Substitutions in a minibinder against ribonuclease H

The target was ribonuclease H from Sinocyclocheilus: LTSLLKKDEPFVWSESQDTAMRMPTAYVDGCSYNQQGNLKAGAGVVWLNNDPCPPQQFKLGPHSSQYAEIAAILITLQFAASHNIKELFICTDSNYARLSFTCHLAGWKQNGFKTANNKPVKHQELFQACEAIVTEHDMIVYWKKVRGHSRQPGQDKDLNDQTDAIAKAGALHGES

The starting minibinder was: MMREIRRIVRRMKRKLRRMGAREIEATVTLAPYSPTIVSVSYVFRHYLGGDEVEATMTTRLPA

Folding the sequences together gives this model.
Amino acid sequence: LTSLLKKDEPFVWSESQDTAMRMPTAYVDGCSYNQQGNLKAGAGVVWLNNDPCPPQQFKLGPHSSQYAEIAAILITLQFAASHNIKELFICTDSNYARLSFTCHLAGWKQNGFKTANNKPVKHQELFQACEAIVTEHDMIVYWKKVRGHSRQPGQDKDLNDQTDAIAKAGALHGES
Amino acid sequence: MMREIRRIVRRMKRKLRRMGAREIEATVTLAPYSPTIVSVSYVFRHYLGGDEVEATMTTRLPA
């Protein structure tokens, strides 16, 4: 309880390579199938080295792929919070998701979640839920861009491909 | 109130810079239903594992 006796907790990044190697890392993906006008969305979350858990598969119901991409992030943050994870990598191939969190969200919070055309931001409820978790649990999220169709082999491609397959299975077959 | 918020933000930016963060942007938001709740969202770049990555965090400030 030493942290309760200090005015400012130091932001400790000592041995940053060790911290990065130990930091929980989630590959996230969302997808949606249009089956004769009926949307079926799914989400997948794959944790590097299965830490803290094995791959997670979710059925999201009748939603867009953009909804599914943000929902996958929300699920990841909820899980991280329940495990007292305060710092994590989120790896995504979605520019929509990444730019929403890193470029737009702060402004949306200030203007009441309105677009430039003064219309409600799509999926506002998901972004607000993510922000509530981050704020309540004092989280830092590190965003890693993964190329969705990379010709170079590597861990990011392998795990992103696995996560894509899990999201598709969630959409079509349900929770794992 | 604003002077205190600016001081807190400067202190946080200094902490982040000491730890290697760069291009730190801070955005202050007042809650619409509770004017005593202030949040500050930070977006910054940071070196982790030899790569530069973007990071986000949001803190709540006391009234």

All structures here were computed, and every binding outcome is a prediction from those models rather than a measurement.

The first design carried Arg60Tyr and ranked far worse than the starting parent sequence. Arg60, on the binder's third strand, had rested against the target's Thr135 and formed a salt bridge with its Glu136. Tyrosine cannot supply that charge, which may have mattered, but the complex was too uncertain to interpret.

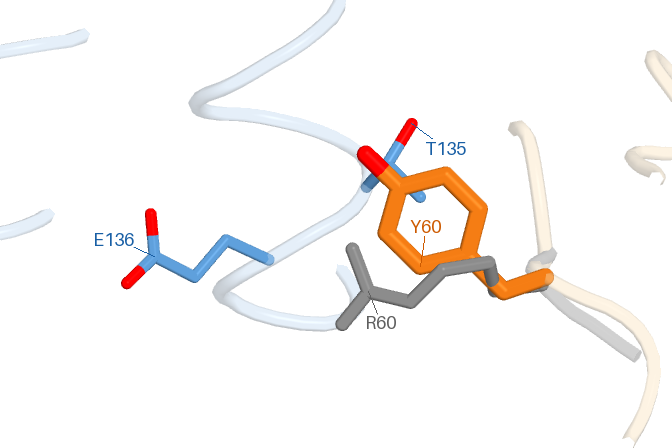
Arg60Tyr near the target's Thr135 and Glu136, with the old side chain gray, the new one orange and target residues blue. Here and below, any dashes link polar atoms that lie close in one sampled model; some don't hold up in repeat predictions, and the text doesn't count them.

Combining Glu54Tyr with Arg60Tyr left the ranking about level, and the parent sequence was kept. Both third-strand positions lost their salt bridges, to the target's Arg98 and Glu136 respectively. The binder shifted, but Tyr54 still touched the target's Thr102 and kept the backbone hydrogen bond to its Trp143. Since Arg60Tyr alone had done so poorly, Tyr54 appeared to compensate.

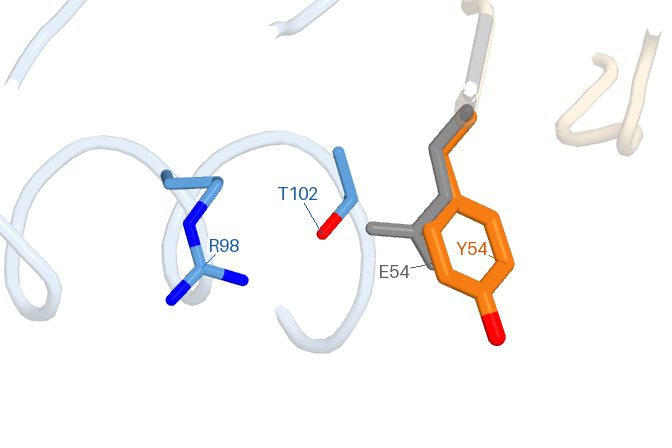
Glu54Tyr beside the target's Arg98 and Thr102.

Met19Phe with Ala55Trp ranked far worse and gave no reliable pose. Met19, in the binder's helix, had made no consistent contact, whereas Ala55 on the third strand lay against the target's Tyr142. Tryptophan may have been too bulky there, though the two substitutions were not separated.

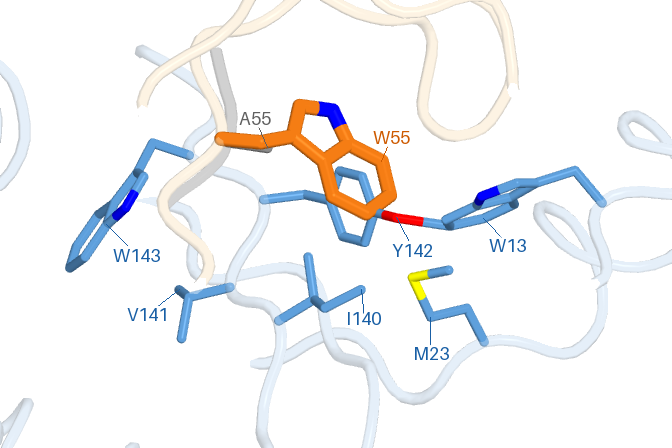
Ala55Trp laid onto the earlier pose, near the target's Trp13, Met23 and Ile140 through Trp143.

The design pairing Leu48Ile and Thr56Met also ranked far worse, with no dependable placement of the binder. Leu48, on the second strand, had touched the target's Phe89 and Tyr142. Thr56 had met the target's Thr102, paired with its Val141 backbone and hydrogen bonded to its Trp143. Methionine lacks threonine's hydroxyl and isoleucine branches closer to the backbone than leucine, so either could have disturbed the fit.

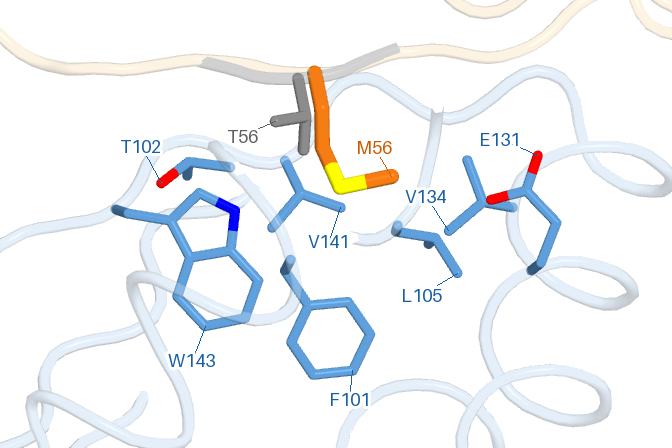
Thr56Met among target residues including Phe101, Thr102, Val141 and Trp143.

With Glu54Arg and Thr56Ser, the ranking fell far below the parent sequence. Arg54 put a positive charge beside the target's Arg98, plausibly turning attraction into repulsion. Ser56 kept threonine's hydrogen bonds but, lacking the methyl group, no longer reached the target's Thr102. The binder also moved, its helix gaining contacts while its first strand let go of the target's Ala106 and Gln110.

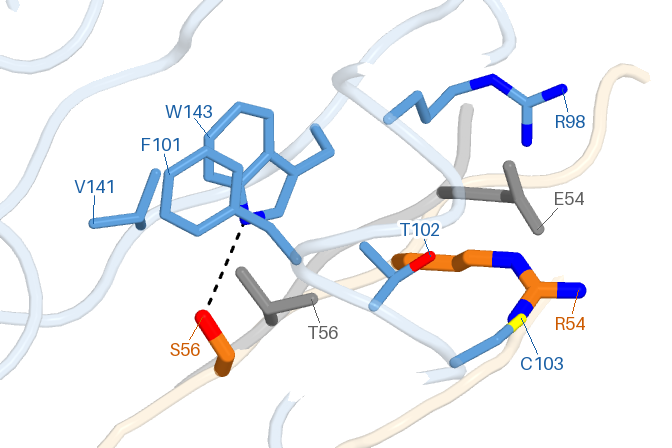
Glu54Arg and Thr56Ser near the target's Arg98, Thr102, Val141 and Trp143.

Thr56Tyr together with Arg60Leu ranked far worse. A large ring replaced the small threonine facing the target's Val141 and Trp143, and leucine removed the charge that had paired with its Glu136. Crowding at binder position 56 was a reasonable suspicion, but there was no trustworthy pose to check it against.

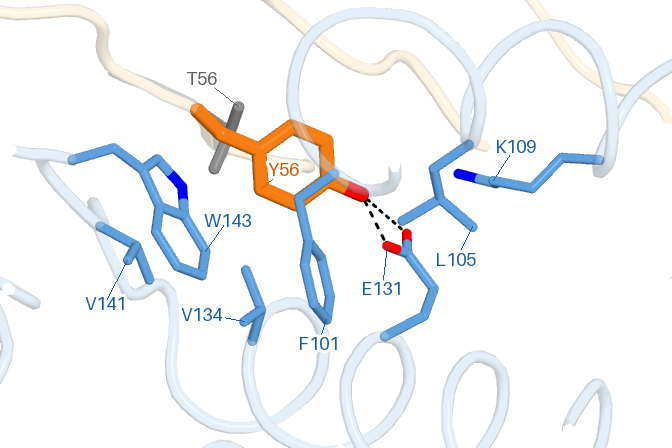
Thr56Tyr among target residues including Phe101, Leu105, Val141 and Trp143.

Glu54Tyr with Met57Phe ranked better and became the parent sequence. Tyr54 again gave up the salt bridge to the target's Arg98 while keeping its contacts with Thr102 and Trp143. Phe57, further along the third strand, lay on the target's Ile140 as methionine had, and its rigid ring may have covered that nonpolar side chain more fully. In the shifted pose, the binder's Thr56 also nestled against the target's Trp143, while its His46 left the target's Tyr142.

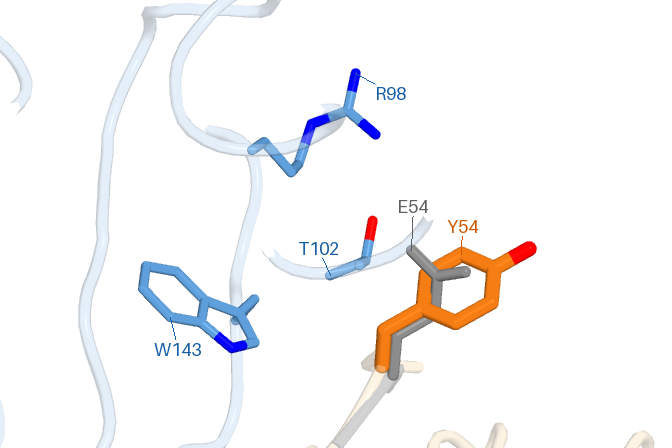
Glu54Tyr with the target's Arg98, Thr102 and Trp143.

On this background, Glu23Arg plus Arg60Tyr ranked worse. Binder position 23, in a loop, had no lasting target contact with either side chain. Arg60 was by now only touching the target's Thr135, and tyrosine did the same, so the contacts did not explain the decline.

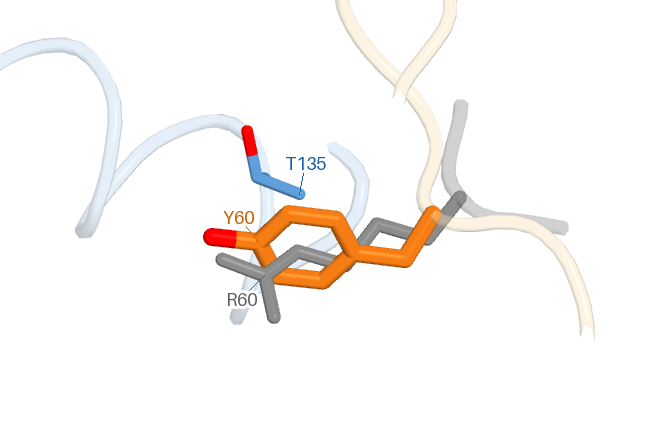
Arg60Tyr against the target's Thr135.

Arg18Gly and Tyr54Val together ranked about the same, leaving the parent sequence in place. The binder's helical position 18 stayed clear of the target. Val54 preserved the contact with the target's Thr102 and the backbone bond to its Trp143, although the binder's Val43 slipped off Thr102. An aromatic ring seemed unnecessary at position 54.

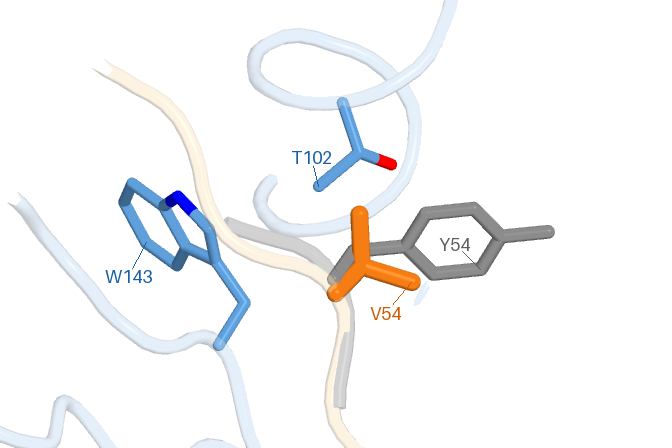
Tyr54Val beside the target's Thr102 and Trp143.

Pro35Lys made no real difference to the ranking and was not retained. Neither side chain in this binder loop engaged the target, so the added charge had no evident partner.

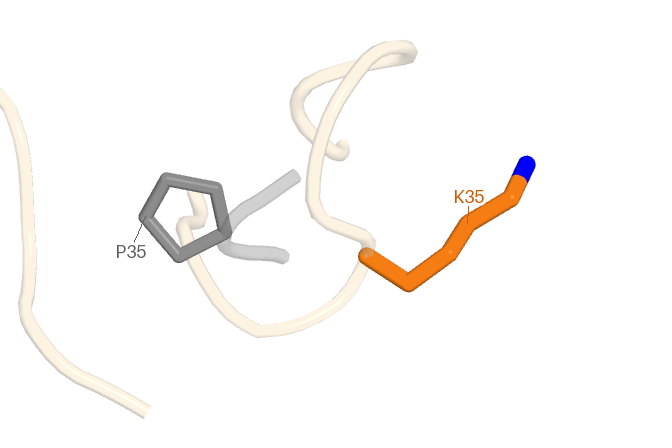
Pro35Lys, with the old binder laid onto the new pose and no target residue near enough to draw.

A design with Arg18Met and Thr59Ser ranked worse. Binder position 18 again made no regular contact, and on the third strand Ser59 lost threonine's faint touch on the target's Leu5. That loss alone was a weak explanation. Serine favors strands less than threonine does, so the cost may have lain within the binder.

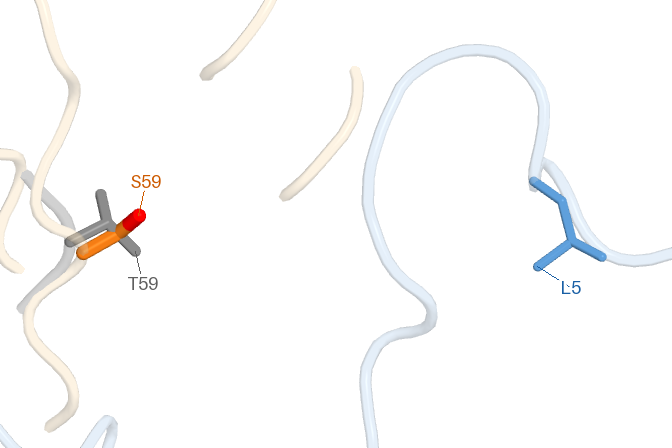
Thr59Ser near the target's Leu5.

Ser39Glu with Thr59Val ranked better, and both substitutions passed into the parent sequence. Ser39, on the second strand, had only grazed the target's Lys109, whereas the longer, acidic Glu39 formed a salt bridge with it, despite lying near the target's Glu131. Val59 lost the touch on the target's Leu5 just as serine had, but kept a branched shape suited to strands. Elsewhere, the binder's Met12 reached the target's Trp13, and its Phe44 and Ala55 reached Ile140. The salt bridge was an attractive explanation, though neither substitution was tried alone.

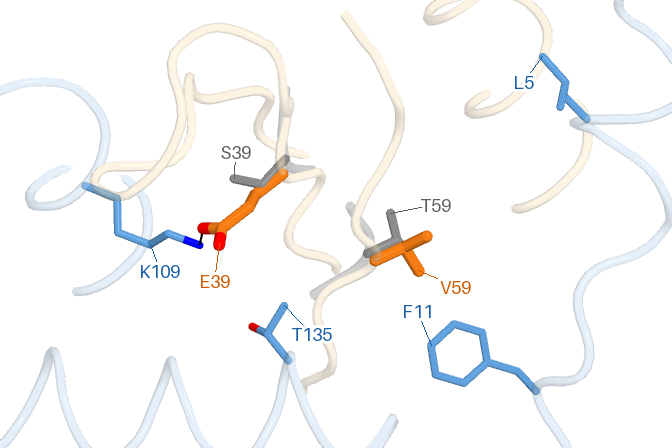
Ser39Glu and Thr59Val with the target's Leu5, Phe11, Lys109 and Thr135.

Adding Ser41Glu and Val53Ser produced a design that ranked far worse and could not be placed with confidence. Ser41, on the second strand, had hydrogen bonded to the target's Lys109, and glutamate there may have crowded the binder's own Glu39 with like charge. Val53, on the third strand, had sat among the target's Phe89, Tyr142, Trp143 and Lys144, a largely aromatic patch that a small polar serine would probably fill poorly.

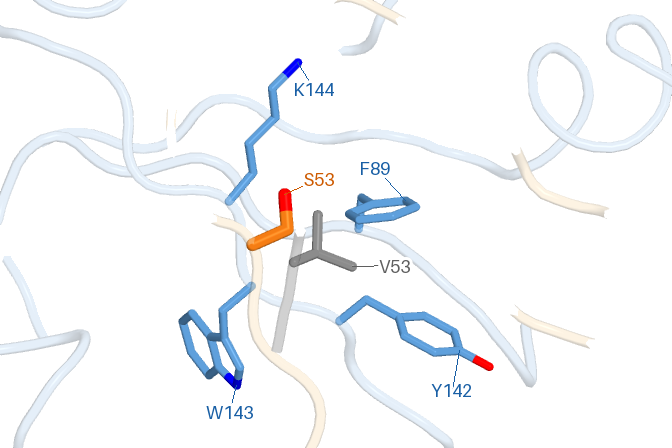
Val53Ser amid the target's Phe89, Tyr142, Trp143 and Lys144.

Val43Ile with Phe57Ser ranked far worse. On the second strand, Ile43 lost valine's contact with the target's Thr102, while Ser57 gave up the ring's packing against the target's Phe11 and Ile140. The binder shifted, its helix leaving the target's Trp13 for Ile140, Tyr142 and Glu87. Uncovering the nonpolar surface beneath Phe57 was a likely cost, although Ile43 may have contributed.

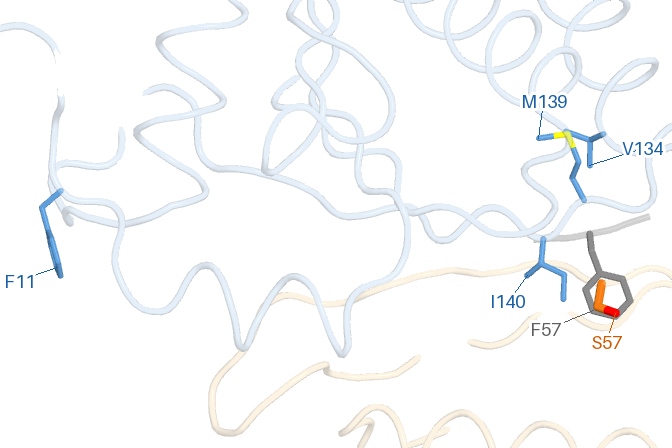
Phe57Ser near the target's Phe11, Val134, Met139 and Ile140.

Tyr54Ile, made alone, ranked better and gave a new parent sequence. Isoleucine kept the contact with the target's Thr102 and the backbone bond to its Trp143. It favors strands and offers more nonpolar surface than valine, which may explain its advantage. As the binder resettled, its Met12 met the target's Ile140 and Tyr142, and its Lys15 formed a salt bridge with the target's Glu87, while some contacts with Trp13 and Ala106 were lost. The same helix contacts had appeared in designs that ranked far worse, so they could not alone account for the gain.

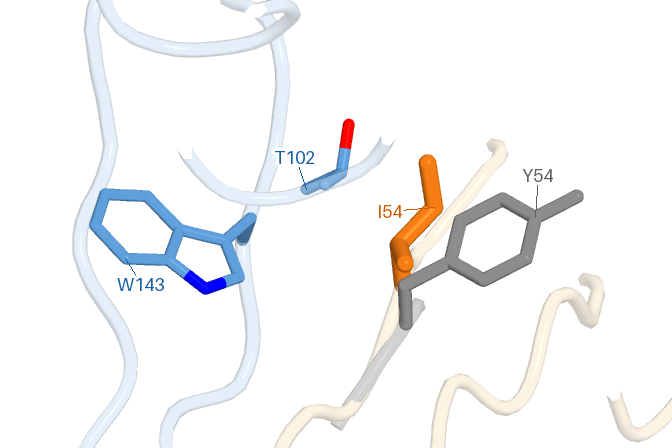
Tyr54Ile next to the target's Thr102 and Trp143.

Val53Leu with Leu61Met ranked level with the parent sequence and was not carried forward. Leu53 stayed on the target's Phe89 and traded Tyr142 for Lys144, while Met61, further down the third strand, touched the target's Leu5 as leucine had. Small contacts were gained and lost elsewhere, and both positions seemed to tolerate a similar nonpolar side chain.

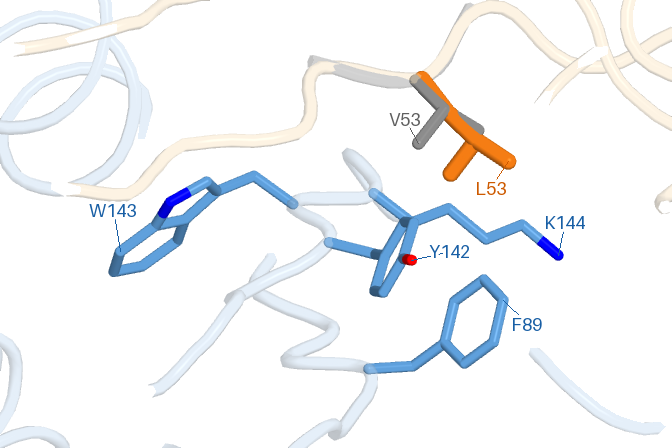
Val53Leu among the target's Phe89, Tyr142, Trp143 and Lys144.

The best design carried Ser39Glu, Glu54Ile, Met57Phe and Thr59Val, and it ranked far better than the start, with a confidently modeled interface. Its sequence was: MMREIRRIVRRMKRKLRRMGAREIEATVTLAPYSPTIVEVSYVFRHYLGGDEVIATFTVRLPA

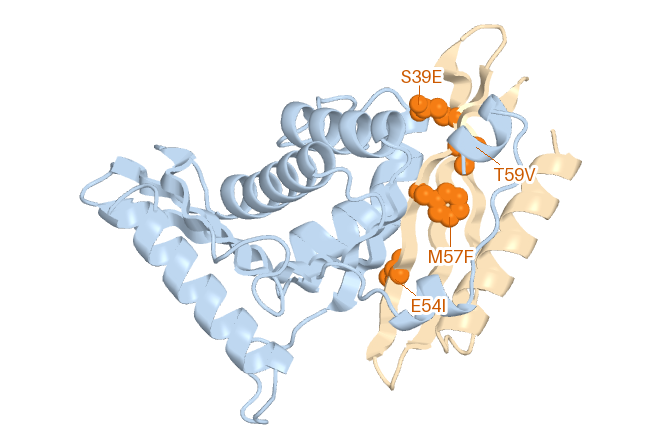
The final complex, with the target pale blue, the binder pale orange and side chains that differ from the start as orange spheres.

Overall, the predictions favored a binder whose third strand paired with the target's Val141 and Trp143 through the backbones of positions 56 and 54. Along that strand they favored valine or leucine at 53 against the target's Phe89, isoleucine at 54 against Thr102, a small alanine at 55 against Tyr142, threonine at 56 bonding to Trp143, and phenylalanine at 57 over Ile140. The target's Lys109 was best met by the binder's Glu39, Ser41 and Thr58, while the binder's Met12 and Lys15 added nonpolar packing and a salt bridge from the helix.

The models argued against bulk at binder positions 55 and 56, serine at 53, 56, 57 or 59, a positive charge at 54 beside the target's Arg98, and a second acid at 41. Most of these warnings came from paired substitutions and remain inferences. Replacing the binder's Arg60 never improved the ranking, whereas the starting salt bridge at position 54 could be given up for nonpolar packing with a gain in predicted binding.